Single edits to a nanobody modelled against a Streptomyces epimerase/dehydratase

The target was an NAD-dependent epimerase/dehydratase family protein from Streptomyces.

Target sequence: MLAGAPLVDVDETAPLRPDSAAAYSATKAVAEKIVLDANAPGFATVSIRPRFVWGPGSFLVEGLAADAKAGQFAWIDGGRHTTDVTFVENAVEGLVLGWQRGRPGQAYFVTDRHRVTLRDFLETQFEIYGVDAAIPDMDAETTAGEVPVPARWFLGQECTLRTDKAALELGYEPVVEYAAGLDAVRNSVAADRT

Starting nanobody, numbered sequentially rather than by an antibody scheme: QVQLVESGGGLVQAGGSLRLSCAASGSSISRFRVGWYRQAPGKQRDFLAVISILFFTKYADSVKGRFTISRDNAKNTAYLQMNSLKVEDTAVYYCAAESRASLEYDYWGQGTQVTVSS

Computed backbone of the complex, before any changes:
């Protein structure tokens, strides 16, 4: 997981930030470093790097929806920056292909290859989870002291990833289209309510 | 399932400070909104502070400026720093890991006593 500055079409050579003040992103960077550092003769390791994993039961999306229901969520600069997202079954496809075909010691970005604005993605998710509260919009420049660092980086920055390495080396293609993923989330939420 | 254990309570003089800890086990605290509440004898449980998964915070007016909620997801722990304590802050303090949107239930610790003497 990469944080700290806008990430526009980054590839797997982008530096990790394990010492980042954004504990969310730093925790994921440390976990990946442990996996890759374990790579050794006779014990090959491959890292699959999905971005913003979503789908039925996603703790991150459900947590953000709960925050929004509680009035503890705001758009940063309208939430209009572009992001990659990864439906859970597409992340699993990447994991399977990485296990089968990954080069030892390598990392591969995996996404849905369906870029959205963060706002379009999260508003759709929030609607599915029944969030009907008005969500305020914060200007990052004028409210910087009020916006936590993890929120500024997650909600206020573009994060788009190149997946050409996974395509070329693993044969990775998304196996679930965005609309089908949304239907899976809708069905899961409906089932939980019955 | 997450289990929460509060610590750091005790006896303190008015004007003093305490830091409460809420240690989580069984699940990562990073998945939850974390809140602090208190209950004085014969009173209802009062909201004090909450910190979201993206670190947004909200405080009750009675503690704003004196209390600070924080979280350290790497240590699986949340904190309540309490400064400028008053006798009326005497209560049992609870932390809560607040539910995901689809499941809508909360997990609570057993509480820790804070007693402020004049």
């Amino acid at each position: 997981m990469l944080a700290g500055a806008p990430l526009v079409d980054v590839d797997e050579t982008a530096p990790l930030r394990p010492d980042s003040a954004a504990a969310y992103s730093a925790t994921k960077a440390v976990a990946e470093k442990i996996v890759l550092d374990a790579n050794a003769p006779g014990f090959a390791t491959v890292s699959i790097r999905p971005r913003f994993v979503w789908g039925p039961g996603s703790f991150l999306v459900e947590g953000l929806a709960a925050d929004a229901k509680a009035g503890q969520f705001a758009w940063i600069d309208g939430g209009r920056h572009t992001t990659d997202v990864t439906f859970v079954e597409n992340a699993v496809e990447g994991l399977v292909l990485g296990w089968q075909r990954g080069r030892p010691g390598q990392a591969y970005f995996v996404t849905d290859r369906h870029r959205v604005t963060l706002r379009d993605f999260l508003e759709t998710q929030f609607e599915i989870y029944g969030v009907d509260a008005a969500i305020p919009d914060m200007d990052a420049e004028t409210t910087a002291g009020e916006v936590p660092v993890p929120a500024r980086w997650f909600l206020g920055q573009e994060c788009t990833l190149r997946t050409d390495k996974a395509a070329l080396e693993l044969g990775y293609e998304p196996v679930v289209e965005y609309a089908a993923g949304l239907d899976a989330v809708r069905n899961s939420v409906a089932a939980d309510r019955t | 399932q997450v289990q929460l254990v509060e610590s750091g309570g005790g006896l303190v003089q008015a004007g003093g400070s305490l830091r409460l800890s809420c240690a989580a086990s069984g699940s990562s605290i990073s998945r939850f909104r974390v809140g602090w509440y208190r209950q004085a004898p014969g009173k209802q449980r009062d909201f004090l502070a909450v910190i979201s998964i993206l670190f947004f915070t909200k405080y009750a007016d009675s503690v704003k400026g004196r209390f600070t909620i924080s979280r350290d997801n790497a240590k699986n722990t949340a904190y309540l720093q309490m400064n400028s304590l008053k006798v009326e802050d005497t209560a049992v303090y609870y932390c809560a890991a607040e539910s995901r949107a689809s499941l809508e239930y909360d997990y609570w610790g057993q509480g820790t006593q804070v007693t402020v003497s004049s």

All structures and outcomes were computed rather than measured, so every statement about binding is a prediction from a modelled interface.

1. Arg31Glu, in CDR1, was superior to the starting design by the score and became the incumbent. Both side chains packed against target Phe59, leaving the gain locally unexplained. It may have arisen in CDR3, where Ala101 newly touched target Glu62 and the Ser102 backbone formed a hydrogen bond to it.

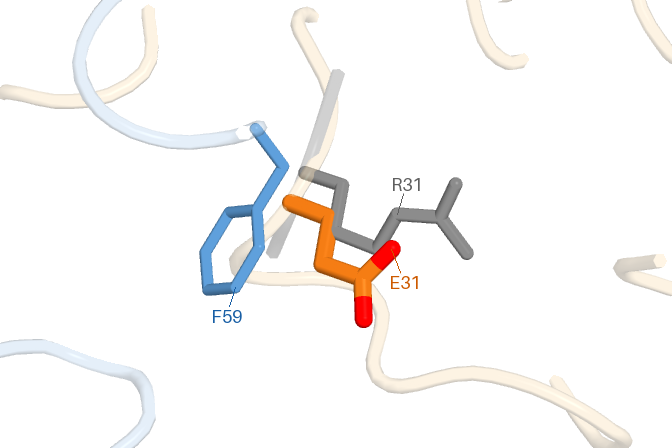
Arg31Glu beside target Phe59, with the old side chain gray, the new one orange and target residues blue. Here and below, any dashes link polar atoms that lie close in one sampled model; a bond that most other predictions lack is treated as absent in the text.

2. Arg100Ile, in CDR3, was expected to hurt binding greatly. The arginine had lain against target Phe59 and Glu62, forming a salt bridge with the latter. Isoleucine offered neither the charge nor the reach for that pairing, and the variant could not be placed reliably on the target.

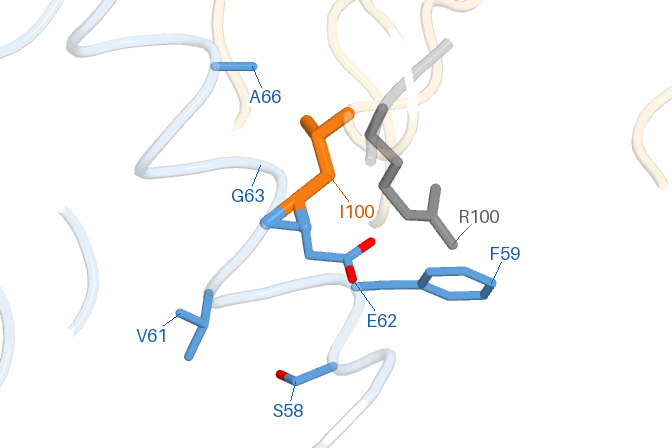
Arg100Ile with target Phe59, Glu62 and their neighbours.

3. For Ser102Asn, also in CDR3, the predicted effect was negative. Serine had hydrogen-bonded to target Glu62 through both backbone and side chain, whereas asparagine held no consistent contact. The nanobody shifted, and its Arg100 lost the salt bridge and packing. New contacts, from binder Phe32 to target Phe59 and from the binder's Ala101 backbone to target Lys69, apparently did not compensate.

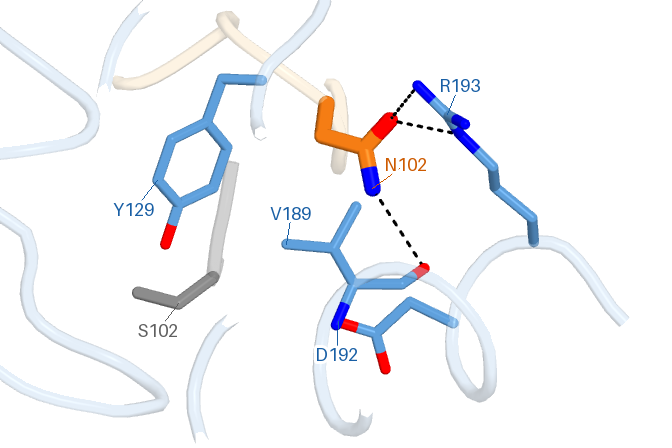
Ser102Asn near target Tyr129, Val189, Asp192 and Arg193, with the old binder laid onto the new pose.

4. Phe56Ile, in CDR2, was far inferior to the incumbent by the score. The phenylalanine had rested on target Pro148 and Ala151, and without it no dependable binding arrangement emerged. Since isoleucine is also hydrophobic, the site probably needed the breadth of a flat ring.

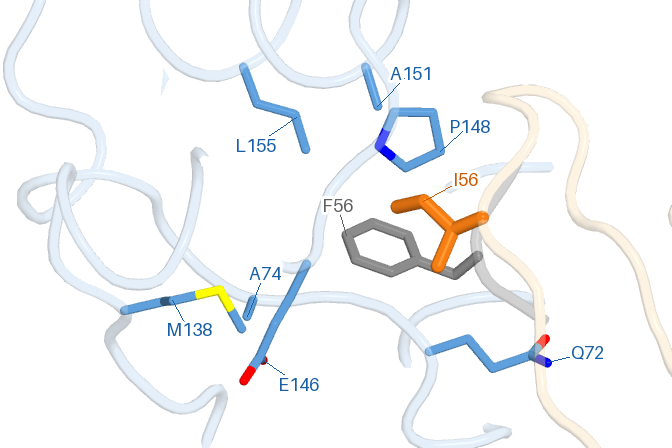
Phe56Ile among target Gln72, Met138, Pro148 and Ala151.

5. Ile53Leu, in CDR2, was expected to help and was carried forward. Leucine kept the contact with target Gly63 and the backbone hydrogen bond to target Asp67, while also reaching target Leu60. Moving the branch one carbon outward seemed to fit the same hydrophobic bulk more closely to this helix.

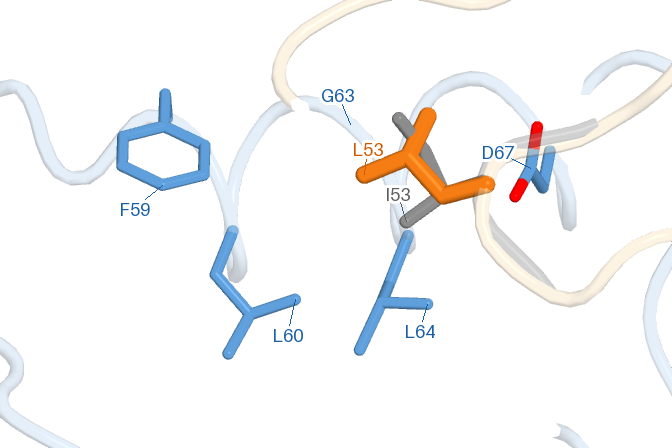
Ile53Leu with target Leu60, Gly63, Leu64 and Asp67.

6. Arg100Gly had a strongly negative predicted effect. In place of arginine's salt bridge and packing, glycine only grazed target Glu62 and Ala66. Binder Ala101 and Ser102 also lost their hold on Glu62, suggesting that the arginine steadied this whole stretch of CDR3.

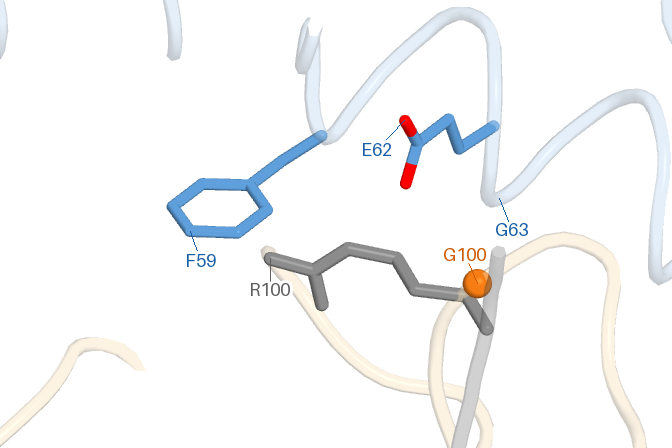
Arg100Gly beside target Phe59, Glu62 and Gly63.

7. By the score, Arg100Lys was far inferior to the incumbent. Lysine retained the positive charge but scarcely met target Phe59 and Glu62, and the binder's Ser102 backbone lost its bond to Glu62. Binder Ser52 also replaced Phe56 in packing against target Gln72. Arginine's longer reach and flat guanidinium group, which can donate several hydrogen bonds, appeared to matter beyond charge alone.

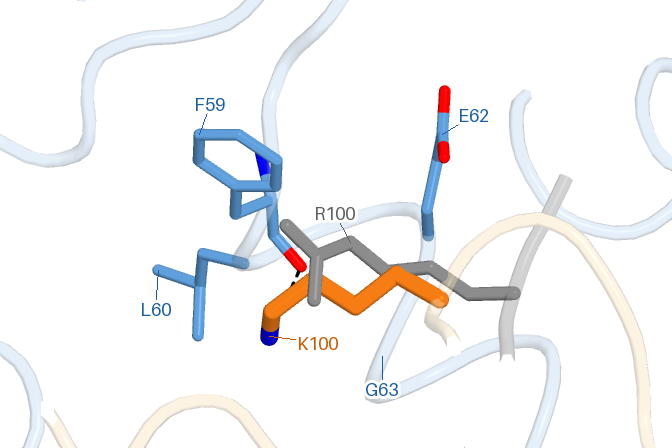
Arg100Lys with target Phe59, Leu60, Glu62 and Gly63.

8. Ser52Thr, in CDR2, was expected to hurt considerably. Threonine preserved serine's contact with target Asp67 and added one with target Gln72, but binder Phe56 lost both its packing and its backbone hydrogen bond to Gln72. The binder's Ser102 backbone also let go of target Glu62. The extra methyl group may have crowded out more useful interactions.

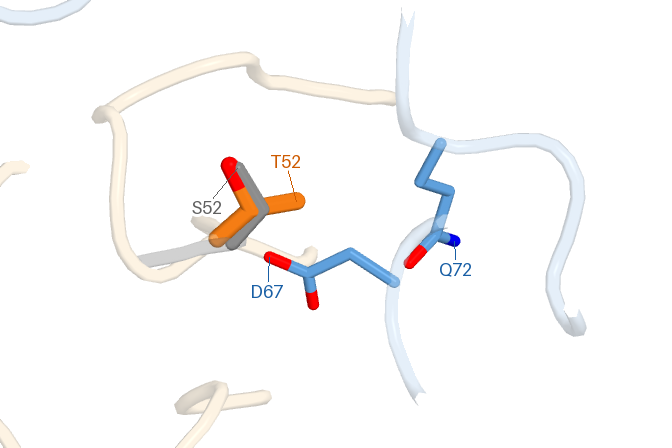
Ser52Thr beside target Asp67 and Gln72.

9. The predicted effect of Arg33Lys, in CDR1, was strongly negative. Arginine had packed on target Ala66 and Asp67, formed a salt bridge with Asp67 and hydrogen-bonded to target Gln72. The lysine variant yielded no credible docked structure, perhaps because a single amino group could not serve both polar partners.

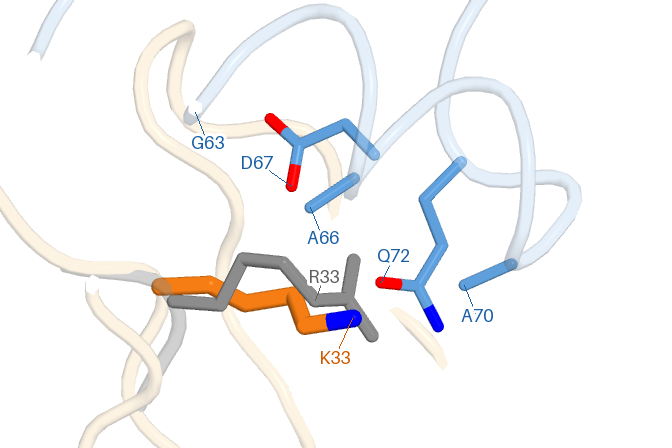
Arg33Lys with target Ala66, Asp67, Ala70 and Gln72.

10. Arg33Leu ranked far below the incumbent by the score, and its position on the target was likewise unresolved. Leucine could in principle have supplied packing, but neither the salt bridge to target Asp67 nor the hydrogen bond to target Gln72. Together, the two replacements suggested a need for arginine's particular polar geometry.

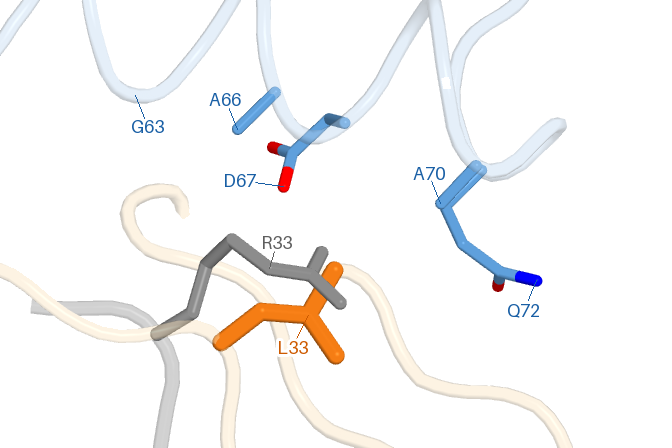
Arg33Leu with target Ala66, Asp67, Ala70 and Gln72.

11. Glu31Asn was expected to hurt, so glutamate stayed. Asparagine still touched target Phe59, but contacts elsewhere were reshuffled: binder Leu53 traded target Leu60 for Leu64, and binder Ala101 traded target Glu62 for Ala65. Because arginine, glutamate and asparagine all met Phe59, that contact did not explain the preference for glutamate.

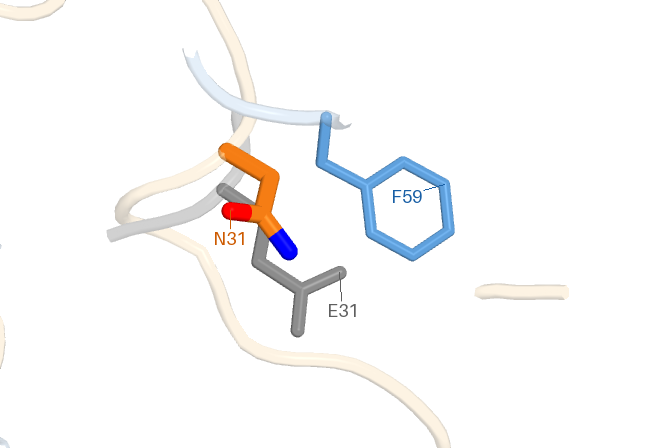
Glu31Asn beside target Phe59.

12. For Ser102Asp, the predicted effect was large and negative. Serine's hydrogen bonds to target Glu62 gave way to a marginal contact with target Lys69. Binder Arg100 stopped packing on target Phe59 and Glu62, and binder Ala101 also left Glu62. Repulsion between the new carboxylate and Glu62 plausibly added to the cost of replacing the small hydroxyl.

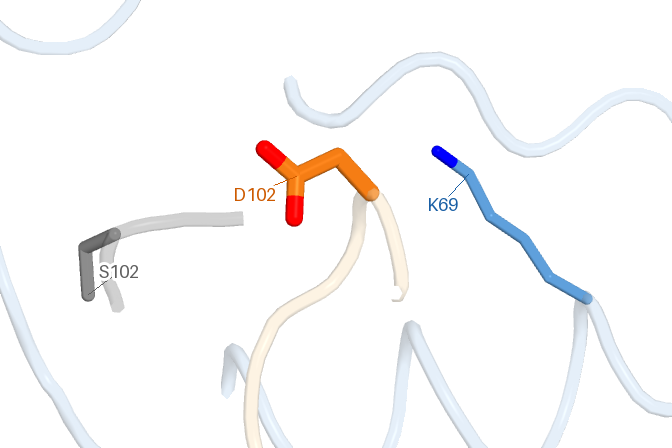
Ser102Asp near target Lys69, with the old binder laid onto the new pose.

13. Ser102His was inferior by the score. Histidine hydrogen-bonded to target Glu62 and Asp192 and packed against both, as well as target Tyr129 and Val189. However, serine's backbone bond to Glu62 disappeared, as did the contact of binder Ala101 with that residue. A close fit of the loop to Glu62 seemed to count for more than a wider set of contacts.

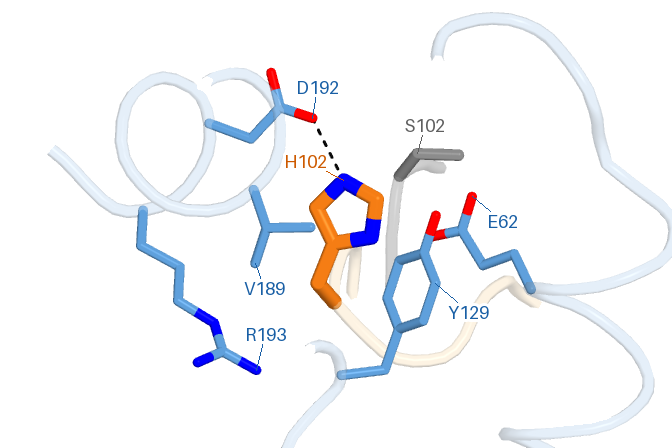
Ser102His among target Glu62, Tyr129, Val189 and Asp192, with the old binder laid onto the new pose.

14. Phe55Gly, in CDR2, had a negative predicted effect. The ring had covered target Pro148 and Pro150, whereas glycine merely brushed Pro148. Neighbouring binder residues gained contacts, including a backbone-to-backbone hydrogen bond from Leu54 to target Ala151, but these apparently did not offset the lost packing or the loop's added flexibility.

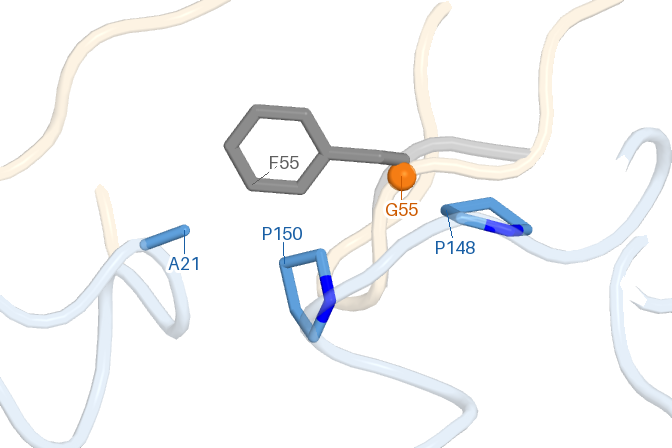
Phe55Gly with target Ala21, Pro148 and Pro150.

15. Phe55Asp was superior by the score and became the incumbent. Aspartate packed on target Pro148 and Pro150 as phenylalanine had, and binder Ser52 gained a contact with target Gln72. Read alongside the glycine variant, this suggested that the prolines needed a side chain against them, though not an aromatic one. No salt bridge appeared to explain the advantage of the charge.

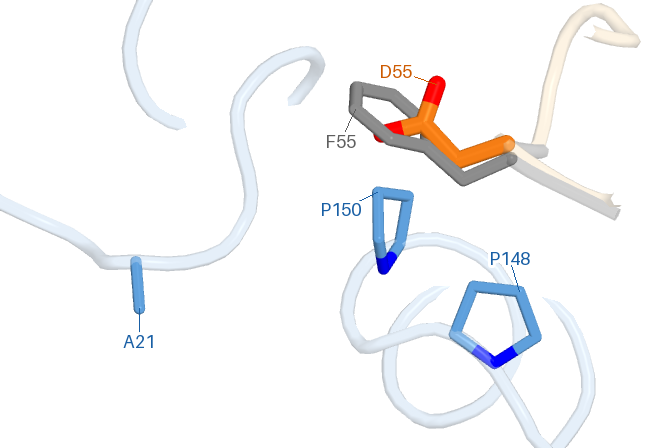
Phe55Asp with target Ala21, Pro148 and Pro150.

16. Arg100Lys, now made alongside Asp55, was again expected to hurt greatly. Lysine lost arginine's contacts with target Phe59 and Glu62 and only skimmed target Ala66. Binder Ala101 lost its packing on Glu62 and binder Ser102 its backbone bond, reinforcing the inference that charge alone could not anchor CDR3.

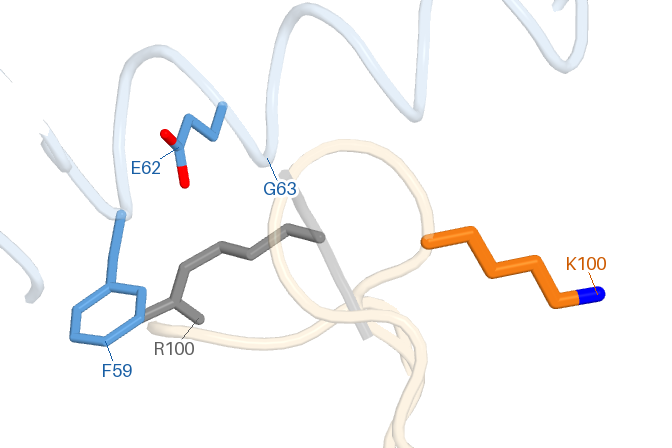
Arg100Lys beside target Phe59, Glu62 and Gly63.

The best design overall was Arg31Glu/Ile53Leu/Phe55Asp, which was far superior to the starting nanobody by the score and had a confidently predicted interface.

Final sequence: QVQLVESGGGLVQAGGSLRLSCAASGSSISEFRVGWYRQAPGKQRDFLAVISLLDFTKYADSVKGRFTISRDNAKNTAYLQMNSLKVEDTAVYYCAAESRASLEYDYWGQGTQVTVSS

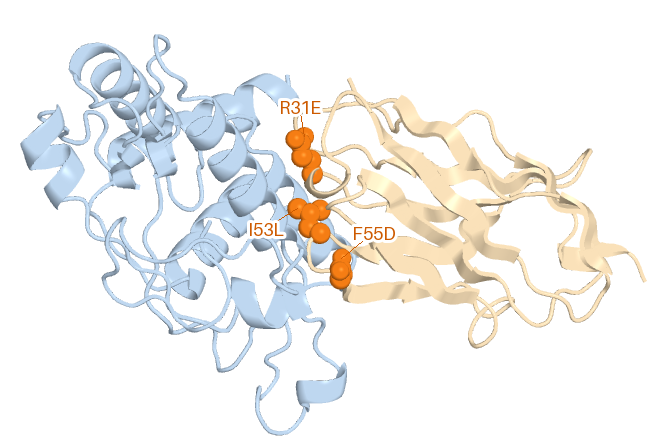
The whole final complex, with the target pale blue, the binder pale orange and the side chains that differ from the start as orange spheres.

The predictions favored a binder that engaged two acidic residues on one target helix, each with an arginine. Binder Arg33 paired with target Asp67 and also bonded to target Gln72, while binder Arg100 paired with target Glu62, supported by Ala101 and the small hydroxyl-bearing Ser102. In CDR2, they favored leucine at position 53 against target Leu60 and Gly63, and an aromatic ring at 56 against target Gln72, Met138, Pro148 and Ala151. Binder Leu54, which was never varied, contacted the hydrophobic patch of target Leu64, Ala151, Phe154 and Leu155. Acidic side chains were the best of those tried at binder positions 31 and 55, although their contacts did not show why.

The predictions argued against replacing either arginine, even with lysine, against enlarging binder Ser52 or Ser102, especially with an acid at 102, and against isoleucine at 56 or glycine at 55. Extra contacts were a poor bargain when they came at the expense of the binder's backbone hydrogen bonds to target Glu62 or Gln72.